Designing a minibinder for a Solirubrobacterales dehydrogenase

The target is a dehydrogenase from a Solirubrobacterales bacterium.

Target sequence: MAGAKGEASVWELDRAQRAIARRSAEARATIPDLDLTVEVDMEACLALPDELPCASTALLVRASALALRQLPRANGAYREGRLELYSRVNVGVVLASVETYAIPTVFDADGKSLWELGGEISQLAARAREGELSPPELAGATFTVSNLGPWGIGSSTPLVLAPQAAALSAGAIREIPVIRDGAIVPGHAMTLKLVCDHRILYGAHAAMFLARIKALMERGATPPQPPQPRQGAPASEMP

Starting minibinder: MLTEEEKEKRAKRGVERLEKIAKRLGGKVTLTPLPDGKGSEKDLVISIDEEATEEEWEEIKEAFRDFNNN

This is the structural model for those sequences.
Amino acid sequence: MAGAKGEASVWELDRAQRAIARRSAEARATIPDLDLTVEVDMEACLALPDELPCASTALLVRASALALRQLPRANGAYREGRLELYSRVNVGVVLASVETYAIPTVFDADGKSLWELGGEISQLAARAREGELSPPELAGATFTVSNLGPWGIGSSTPLVLAPQAAALSAGAIREIPVIRDGAIVPGHAMTLKLVCDHRILYGAHAAMFLARIKALMERGATPPQPPQPRQGAPASEMP
Amino acid sequence: MLTEEEKEKRAKRGVERLEKIAKRLGGKVTLTPLPDGKGSEKDLVISIDEEATEEEWEEIKEAFRDFNNN
Repeated sequence: MAGAKGEASVWELDRAQRAIARRSAEARATIPDLDLTVEVDMEACLALPDELPCASTALLVRASALALRQLPRANGAYREGRLELYSRVNVGVVLASVETYAIPTVFDADGKSLWELGGEISQLAARAREGELSPPELAGATFTVSNLGPWGIGSSTPLVLAPQAAALSAGAIREIPVIRDGAIVPGHAMTLKLVCDHRILYGAHAAMFLARIKALMERGATPPQPPQPRQGAPASEMP
Repeated sequence: MLTEEEKEKRAKRGVERLEKIAKRLGGKVTLTPLPDGKGSEKDLVISIDEEATEEEWEEIKEAFRDFNNN
């Protein structure tokens, strides 16, 4: 019999959709969130060559992976009163379409160039649209990144997926007014939101980690380098 | 730049330091090898009691950096 809402259609969730439902409910029920937000200057990203596929997502994955290598506490998870640290840096990339939700893993992301990451992400995205991702490609992530910018989203709050310590979400690159040398000029920025399991990552850990991601993204394709002593001068302080 | 041989030596030192820490601290720190993953010959999960002191964390952090060649 039809109820007050009219006749209902019943759709069964597939296995991937059921997994999303369970993981989302478990995350909200069990992981105490600490969330932080920064604005990232995206001028260097916009200067990247047009031939680089998935440039902003590739930069985000690279920056995250390098930061995870440098701050091992972020590359872990809380489990039953213990903190786990993982030796590999594997970044899950959320790929979403109208009917598809998948989080394939970019393995050992900290050892890959920006171009390798762009190509790999592009291929994973294409294969996800065709339903061709294999189970090994959907496991093993130690950190998760999503980029909702292509949908025009300004920011979003990611869920931390056990066993992981944090998750990062990026919004759209937006043209905004900025101050440069005392003048208001147009610039481009992206909002990043980091959500952390507060049982393993505290405020200072989370802030240092997110600040490192921001700094690495603002450099674009340029690899980070330590300060160099000047030739012929006494050695200056080094970080 | 480290050669592959130098990277292996640093990783071995890191594992040895982590093993010494785990033995000294008893169950506070345990090491669990993972099946070999792509791109790494030694994959570890380091499990640390949440009550570990800051000094104990610093020891683990230093040894882990050697293992990861940081």

Every structure and binding outcome below is a computed prediction; none has been measured.

1. Should D49I+E50Q be avoided? Yes, predicted binding drops against the starting design, our running best. The binder's loop residue Asp49 only grazes target Gly81 and Arg82, but Glu50 hydrogen-bonds to target Tyr78, packs on Tyr78 and Gly81, and makes a backbone hydrogen bond with Gly81. The mutant has no reliable pose, so its contacts are unknown. Removing two negative charges near an arginine may be the cost, though the replacements cannot be judged separately.

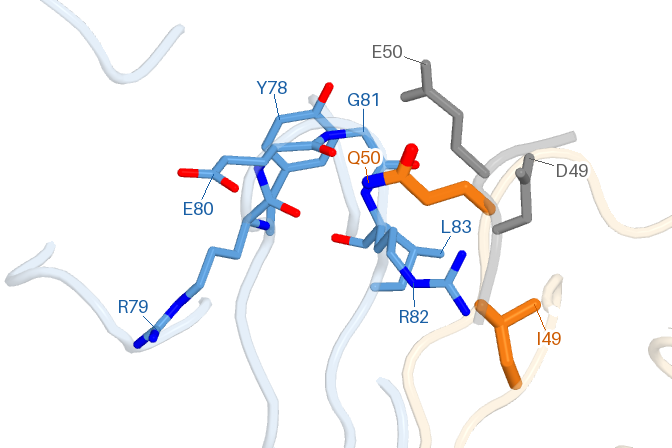
D49I+E50Q laid onto the starting pose near target Tyr78, Gly81 and Arg82, with old side chains in gray, new ones in orange and target residues in blue. These views use one predicted model apiece and draw its polar contacts as dashes; some don't hold up in repeat predictions, and the text doesn't count them.

2. How would S47D+N68E change the binder's engagement with the target? It is predicted to weaken engagement greatly. Ser47, on the binder's second strand, hydrogen-bonds to target Arg82, while Asn68, on its second helix, hydrogen-bonds to and packs on target Arg69. Acids beside arginines look attractive on paper, yet the mutant cannot be placed with confidence. Perhaps these sites depend more on hydrogen-bond geometry than on opposite charge.

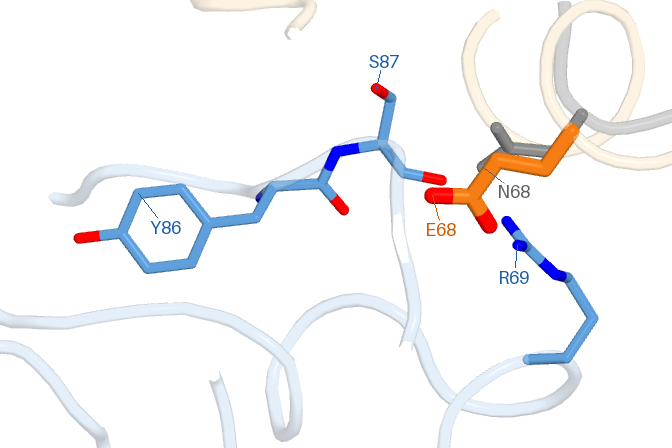
N68E laid onto the starting pose, with target Arg69, Tyr86 and Ser87.

3. Does K38Y+E50Y make the binder–target association less stable? Yes, the modelled association becomes less stable. The binder's Lys38 sits in a loop and hardly reaches target Arg88, so it has little contact to lose. Glu50 has more at stake, and a bulky ring may not reproduce its fit against target Tyr78. With two replacements and no dependable pose, that remains a guess.

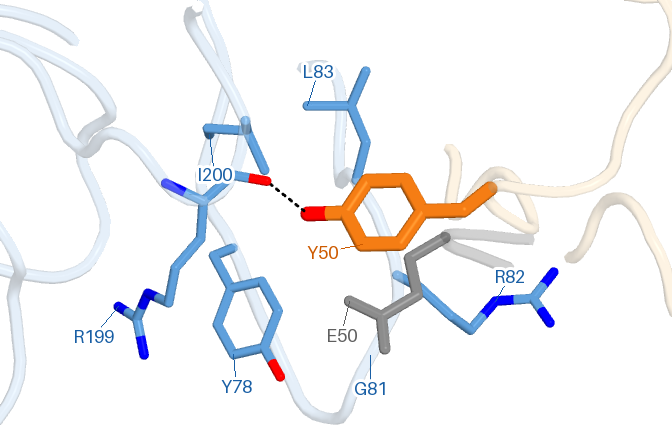
E50Y, with target Tyr78, Gly81 and Leu83.

4. Briefly: I46M and binding? The replacement impairs it, by prediction. Ile46, on the binder's second strand, pairs backbone to backbone with target Leu85, as neighboring strands do in a β-sheet. Methionine can make the same hydrogen bonds, so the contacts do not explain why the mutant's pose is uncertain. Isoleucine's β-branched side chain favors strands, which may matter with this particular pairing and these neighbors.

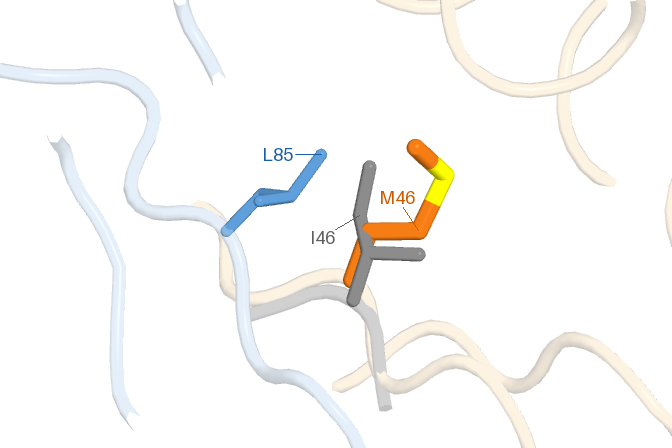
I46M beside target Leu85.

5. How does G37E+S47Q change affinity for the target? It probably lowers it, according to the prediction. The binder's Gly37 has no lasting target contact, though glycine can let a loop turn in ways other residues resist. Ser47 hydrogen-bonds to target Arg82, and glutamine would put its polar group farther out. No convincing pose emerges. Both mutants that replace Ser47 fare worse, but each carries a second change.

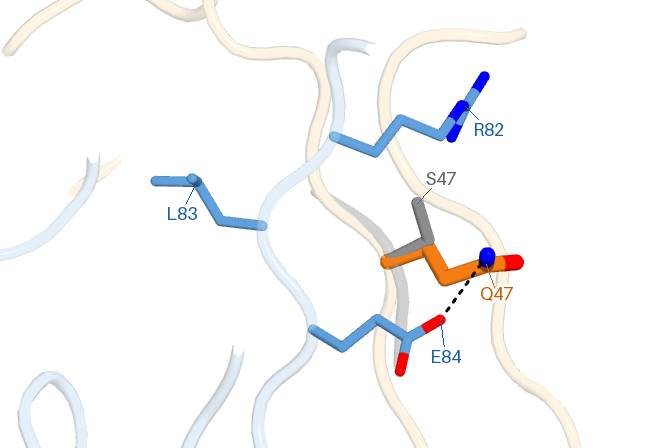
S47Q, with target Arg82, Leu83 and Glu84.

6. Should the E50S mutant be considered a downgrade from the running best? Yes, it is a predicted downgrade, again without a trustworthy pose. This time the binder's Glu50 is replaced alone. Serine is uncharged and probably too short to keep the hydrogen bond and packing with target Tyr78. The earlier glutamine and tyrosine mutants fit the idea that this pose favors glutamate's combination of reach and charge.

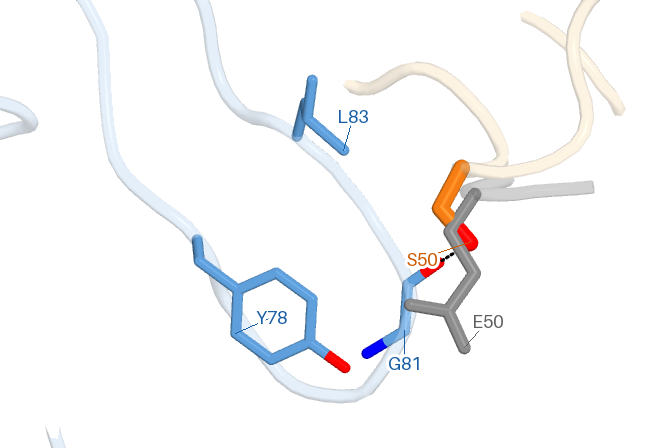
E50S, with target Tyr78, Gly81 and Leu83.

7. Should G27P+I46P be avoided? Yes, computed binding drops sharply, and the mutant finds no well-defined position. Both original residues work through the binder's backbone: Gly27, in a loop, hydrogen-bonds to target Arg82, and Ile46 pairs with target Leu85. Proline has no amide hydrogen to donate and restricts the chain's shape. It plausibly disrupts the strand pairing, the loop or both.

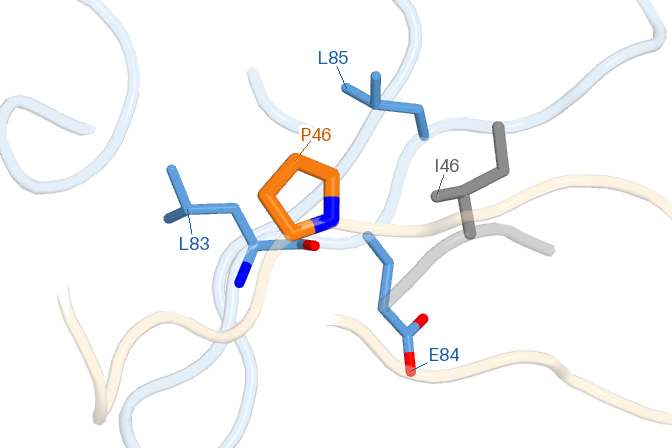
I46P laid onto the starting pose, with target Leu83, Glu84 and Leu85.

8. How would K42R+D43T change the binder's engagement with the target? It strengthens predicted engagement greatly, and the mutant becomes the running best. Both positions lie on the binder's second strand. Lys42 only brushes target Ser87, and Arg42 does no more with Arg88. Asp43 packs on target Arg88 and forms a salt bridge with it; Thr43 gives up the bridge but packs on both Tyr86 and Arg88. The pose shifts, adding packing of binder Asp36 on target Phe107, Ile46 on Leu85 and Ser47 on Arg82, while the backbone hydrogen bonds from binder Gly27, Lys28 and Ser47 to Arg82 disappear. Threonine suits strands and offers a methyl group for packing, so it may be the more useful replacement, but neither is tested alone.

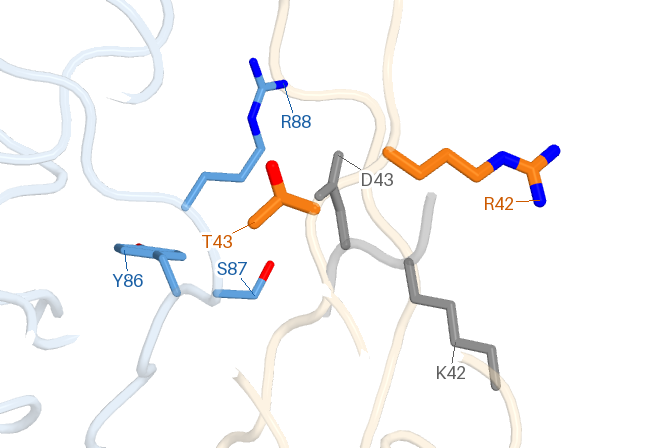
K42R+D43T, with target Tyr86, Ser87 and Arg88.

9. Does R42A+I46M make the binder–target association less stable? No, the association is predicted to become more stable, and both replacements are carried forward. The binder's strand slides two residues along the target's. Where Arg42 made only glancing contact with target Arg88, Ala42 hydrogen-bonds through its backbone to Ser87, taking over from binder Leu44. Leu44 now pairs with target Leu85, the former partner of Ile46, and Met46 pairs with and packs on Leu83. Binder Thr43 gains packing on target Glu84, and Glu41 on Tyr86. I46M alone was unfavorable in the starting design, so its value seems to depend on its neighbors and on the register, meaning which residues face each other across the strands.

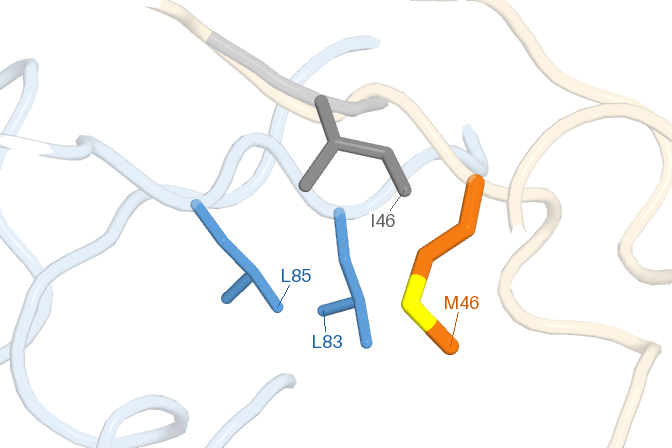
I46M with target Leu83 and Leu85, the preceding binder laid onto the mutant's pose.

10. Briefly: K61A and binding? It improves it in the model, making this the running best. Lys61, on the binder's second helix, packs on target Gln70 and Pro72, whereas Ala61 touches only Pro72. Alanine favors helices, and dropping a long, positive side chain may ease the approach to a target helix that carries Arg69 and Arg73. Elsewhere, binder Glu41 trades target Tyr86 for packing and a salt bridge with Arg88, and binder Pro35 loses contact with target Pro136.

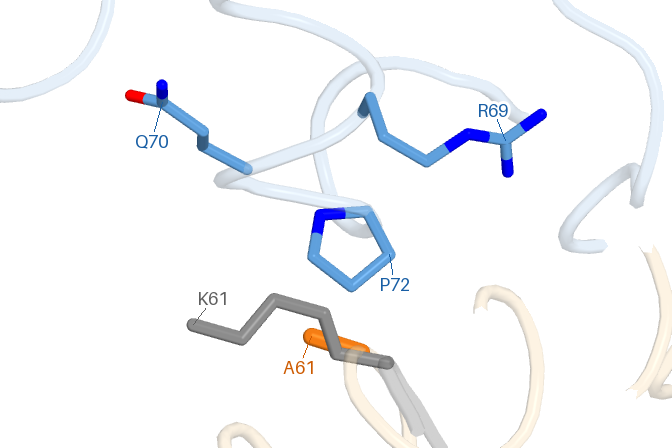
K61A, with target Arg69, Gln70 and Pro72.

11. How does T43D+M46I change affinity for the target? It probably lowers it by a wide margin, the prediction says. Both positions return to their starting residues, and the binder's strand slips back to its starting register. Thr43's packing on target Glu84 and Tyr86 gives way to Asp43's salt bridge with Arg88. Ile46 pairs with target Leu85 instead of Leu83, binder Leu44 returns to Ser87, and binder Ala42 and Glu41 lose their links to Ser87 and Arg88. Ala42 therefore does not hold the newer register without Thr43, Met46 or both.

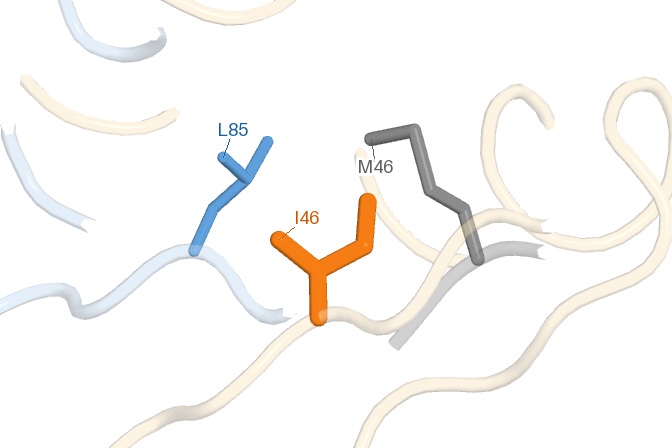
M46I beside target Leu85, the running best laid onto the mutant's pose.

12. Would the L44Q+R65E mutant count as a downgrade from the running best? Yes, a severe predicted downgrade, with no credible pose. Leu44, in the middle of the binder's paired strand, both hydrogen-bonds with and packs on target Leu85. Helix residue Arg65 only skims target Arg69 and Gln70. Putting a polar amide against Leu85 is the likelier problem, although the charge reversal could contribute.

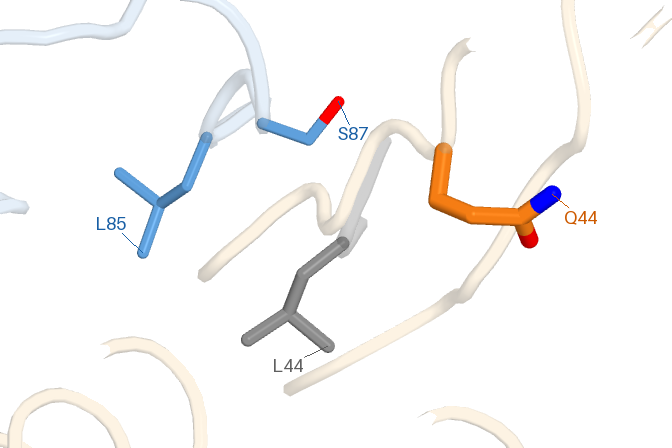
L44Q laid onto the running best's pose, with target Leu85 and Ser87.

13. Should W57S+F67T be avoided? Yes, binding is expected to drop. On the binder's second helix, Trp57 covers target Pro72, Arg73 and Leu85, and Phe67 rests on Ser87. Ser57 scarcely reaches Pro72, and Thr67 keeps no consistent contact. Binder Ile60 also loses target Leu85, Ala61 loses Pro72, and Ile48 loses its backbone bond with Gly81. New hydrogen bonds from binder Glu51 to target His205 and from Asn68 to Ser87 apparently cannot make up for the broad surfaces of two aromatic side chains.

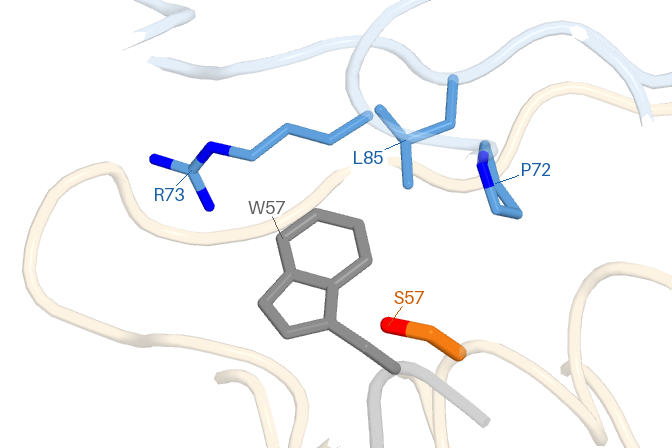
W57S, with target Pro72, Arg73 and Leu85.

14. How would I60Y change the binder's engagement with the target? It weakens modelled engagement drastically. Ile60, on the binder's second helix, packs on target Pro72 and Leu85, but Tyr60 makes no persistent contact. Binder Gly26 and Ile48 lose their backbone hydrogen bonds to target Arg82 and Gly81, and Glu41 loses its salt bridge with Arg88. Such scattered losses suggest that the larger ring does not fit here and unsettles the whole interface.

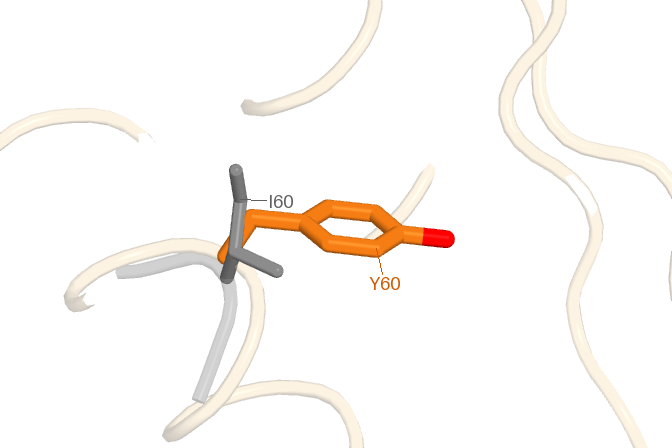
I60Y, with the running best laid onto the mutant's pose and no target residue close enough to draw.

15. Does I48A make the binder–target association less stable? No, the computed association becomes more stable, and the replacement is kept. In the loop after the binder's second strand, Ala48 does what Ile48 did, packing on target Tyr78, Gly81 and Leu83 and making a backbone hydrogen bond with Gly81. The new contact is elsewhere, between binder Trp57 and target His205. A smaller side chain may let the binder settle closer, though the contacts alone do not establish that.

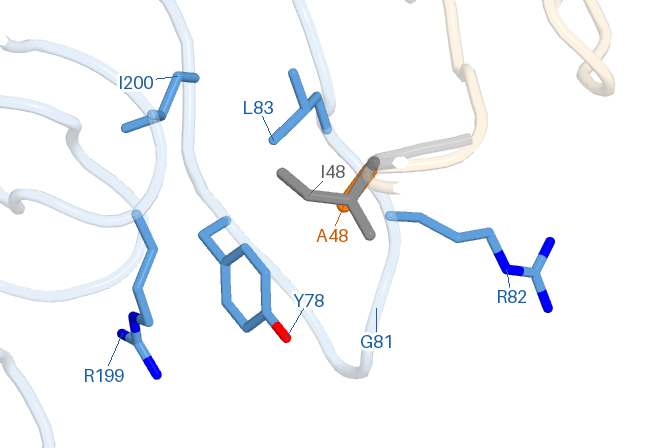
I48A, with target Tyr78, Gly81 and Leu83.

This mutant is the best design overall. It differs from the start by K42A+D43T+I46M+I48A+K61A, is predicted to bind far better, and has a confidently modelled interface.

Final minibinder: MLTEEEKEKRAKRGVERLEKIAKRLGGKVTLTPLPDGKGSEATLVMSADEEATEEEWEEIAEAFRDFNNN

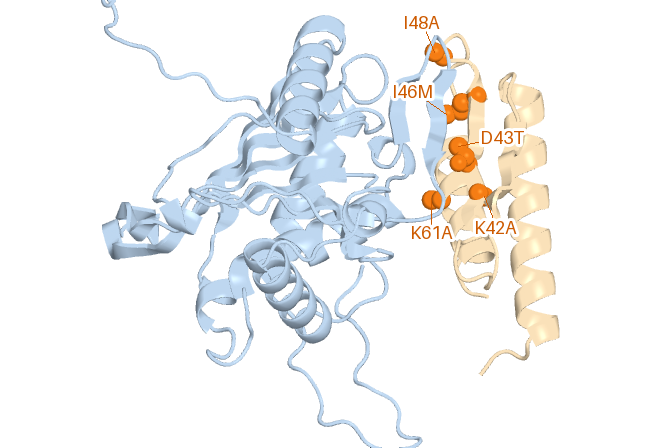
The final complex, with the target in pale blue, the binder in pale orange and side chains that differ from the start as orange spheres.

What does this target want from a binder? The predictions favor a strand laid along its own, with binder Ala42, Leu44, Met46 and the following loop's Ala48 making backbone hydrogen bonds to target Ser87, Leu85, Leu83 and Gly81, respectively. The side chains that accompany this register are small at 42 and 48, nonpolar at 44 and 46, and threonine at 43, against target Glu84 and Tyr86.

They also favor a nonpolar helix face over target Pro72 and Leu85. Large aromatics serve at binder positions 57, 64 and 67, with Trp57 reaching target Arg73 and His205, while 60 suits a compact aliphatic residue and 61 a small one. Binder Glu54 and Asn68 add hydrogen bonds to target His205 and Ser87, though their individual worth is untested.

The predictions argue against proline in the paired strand, a polar residue at 44, tyrosine at 60, and shrinking Trp57 and Phe67 together, although only the tyrosine is tested alone. In the starting pose they also disfavor replacing Glu50. Acids placed near the target's arginines are no sure gain: here, the favored designs give up the Asp43 salt bridge and rely mainly on backbone pairing and close packing.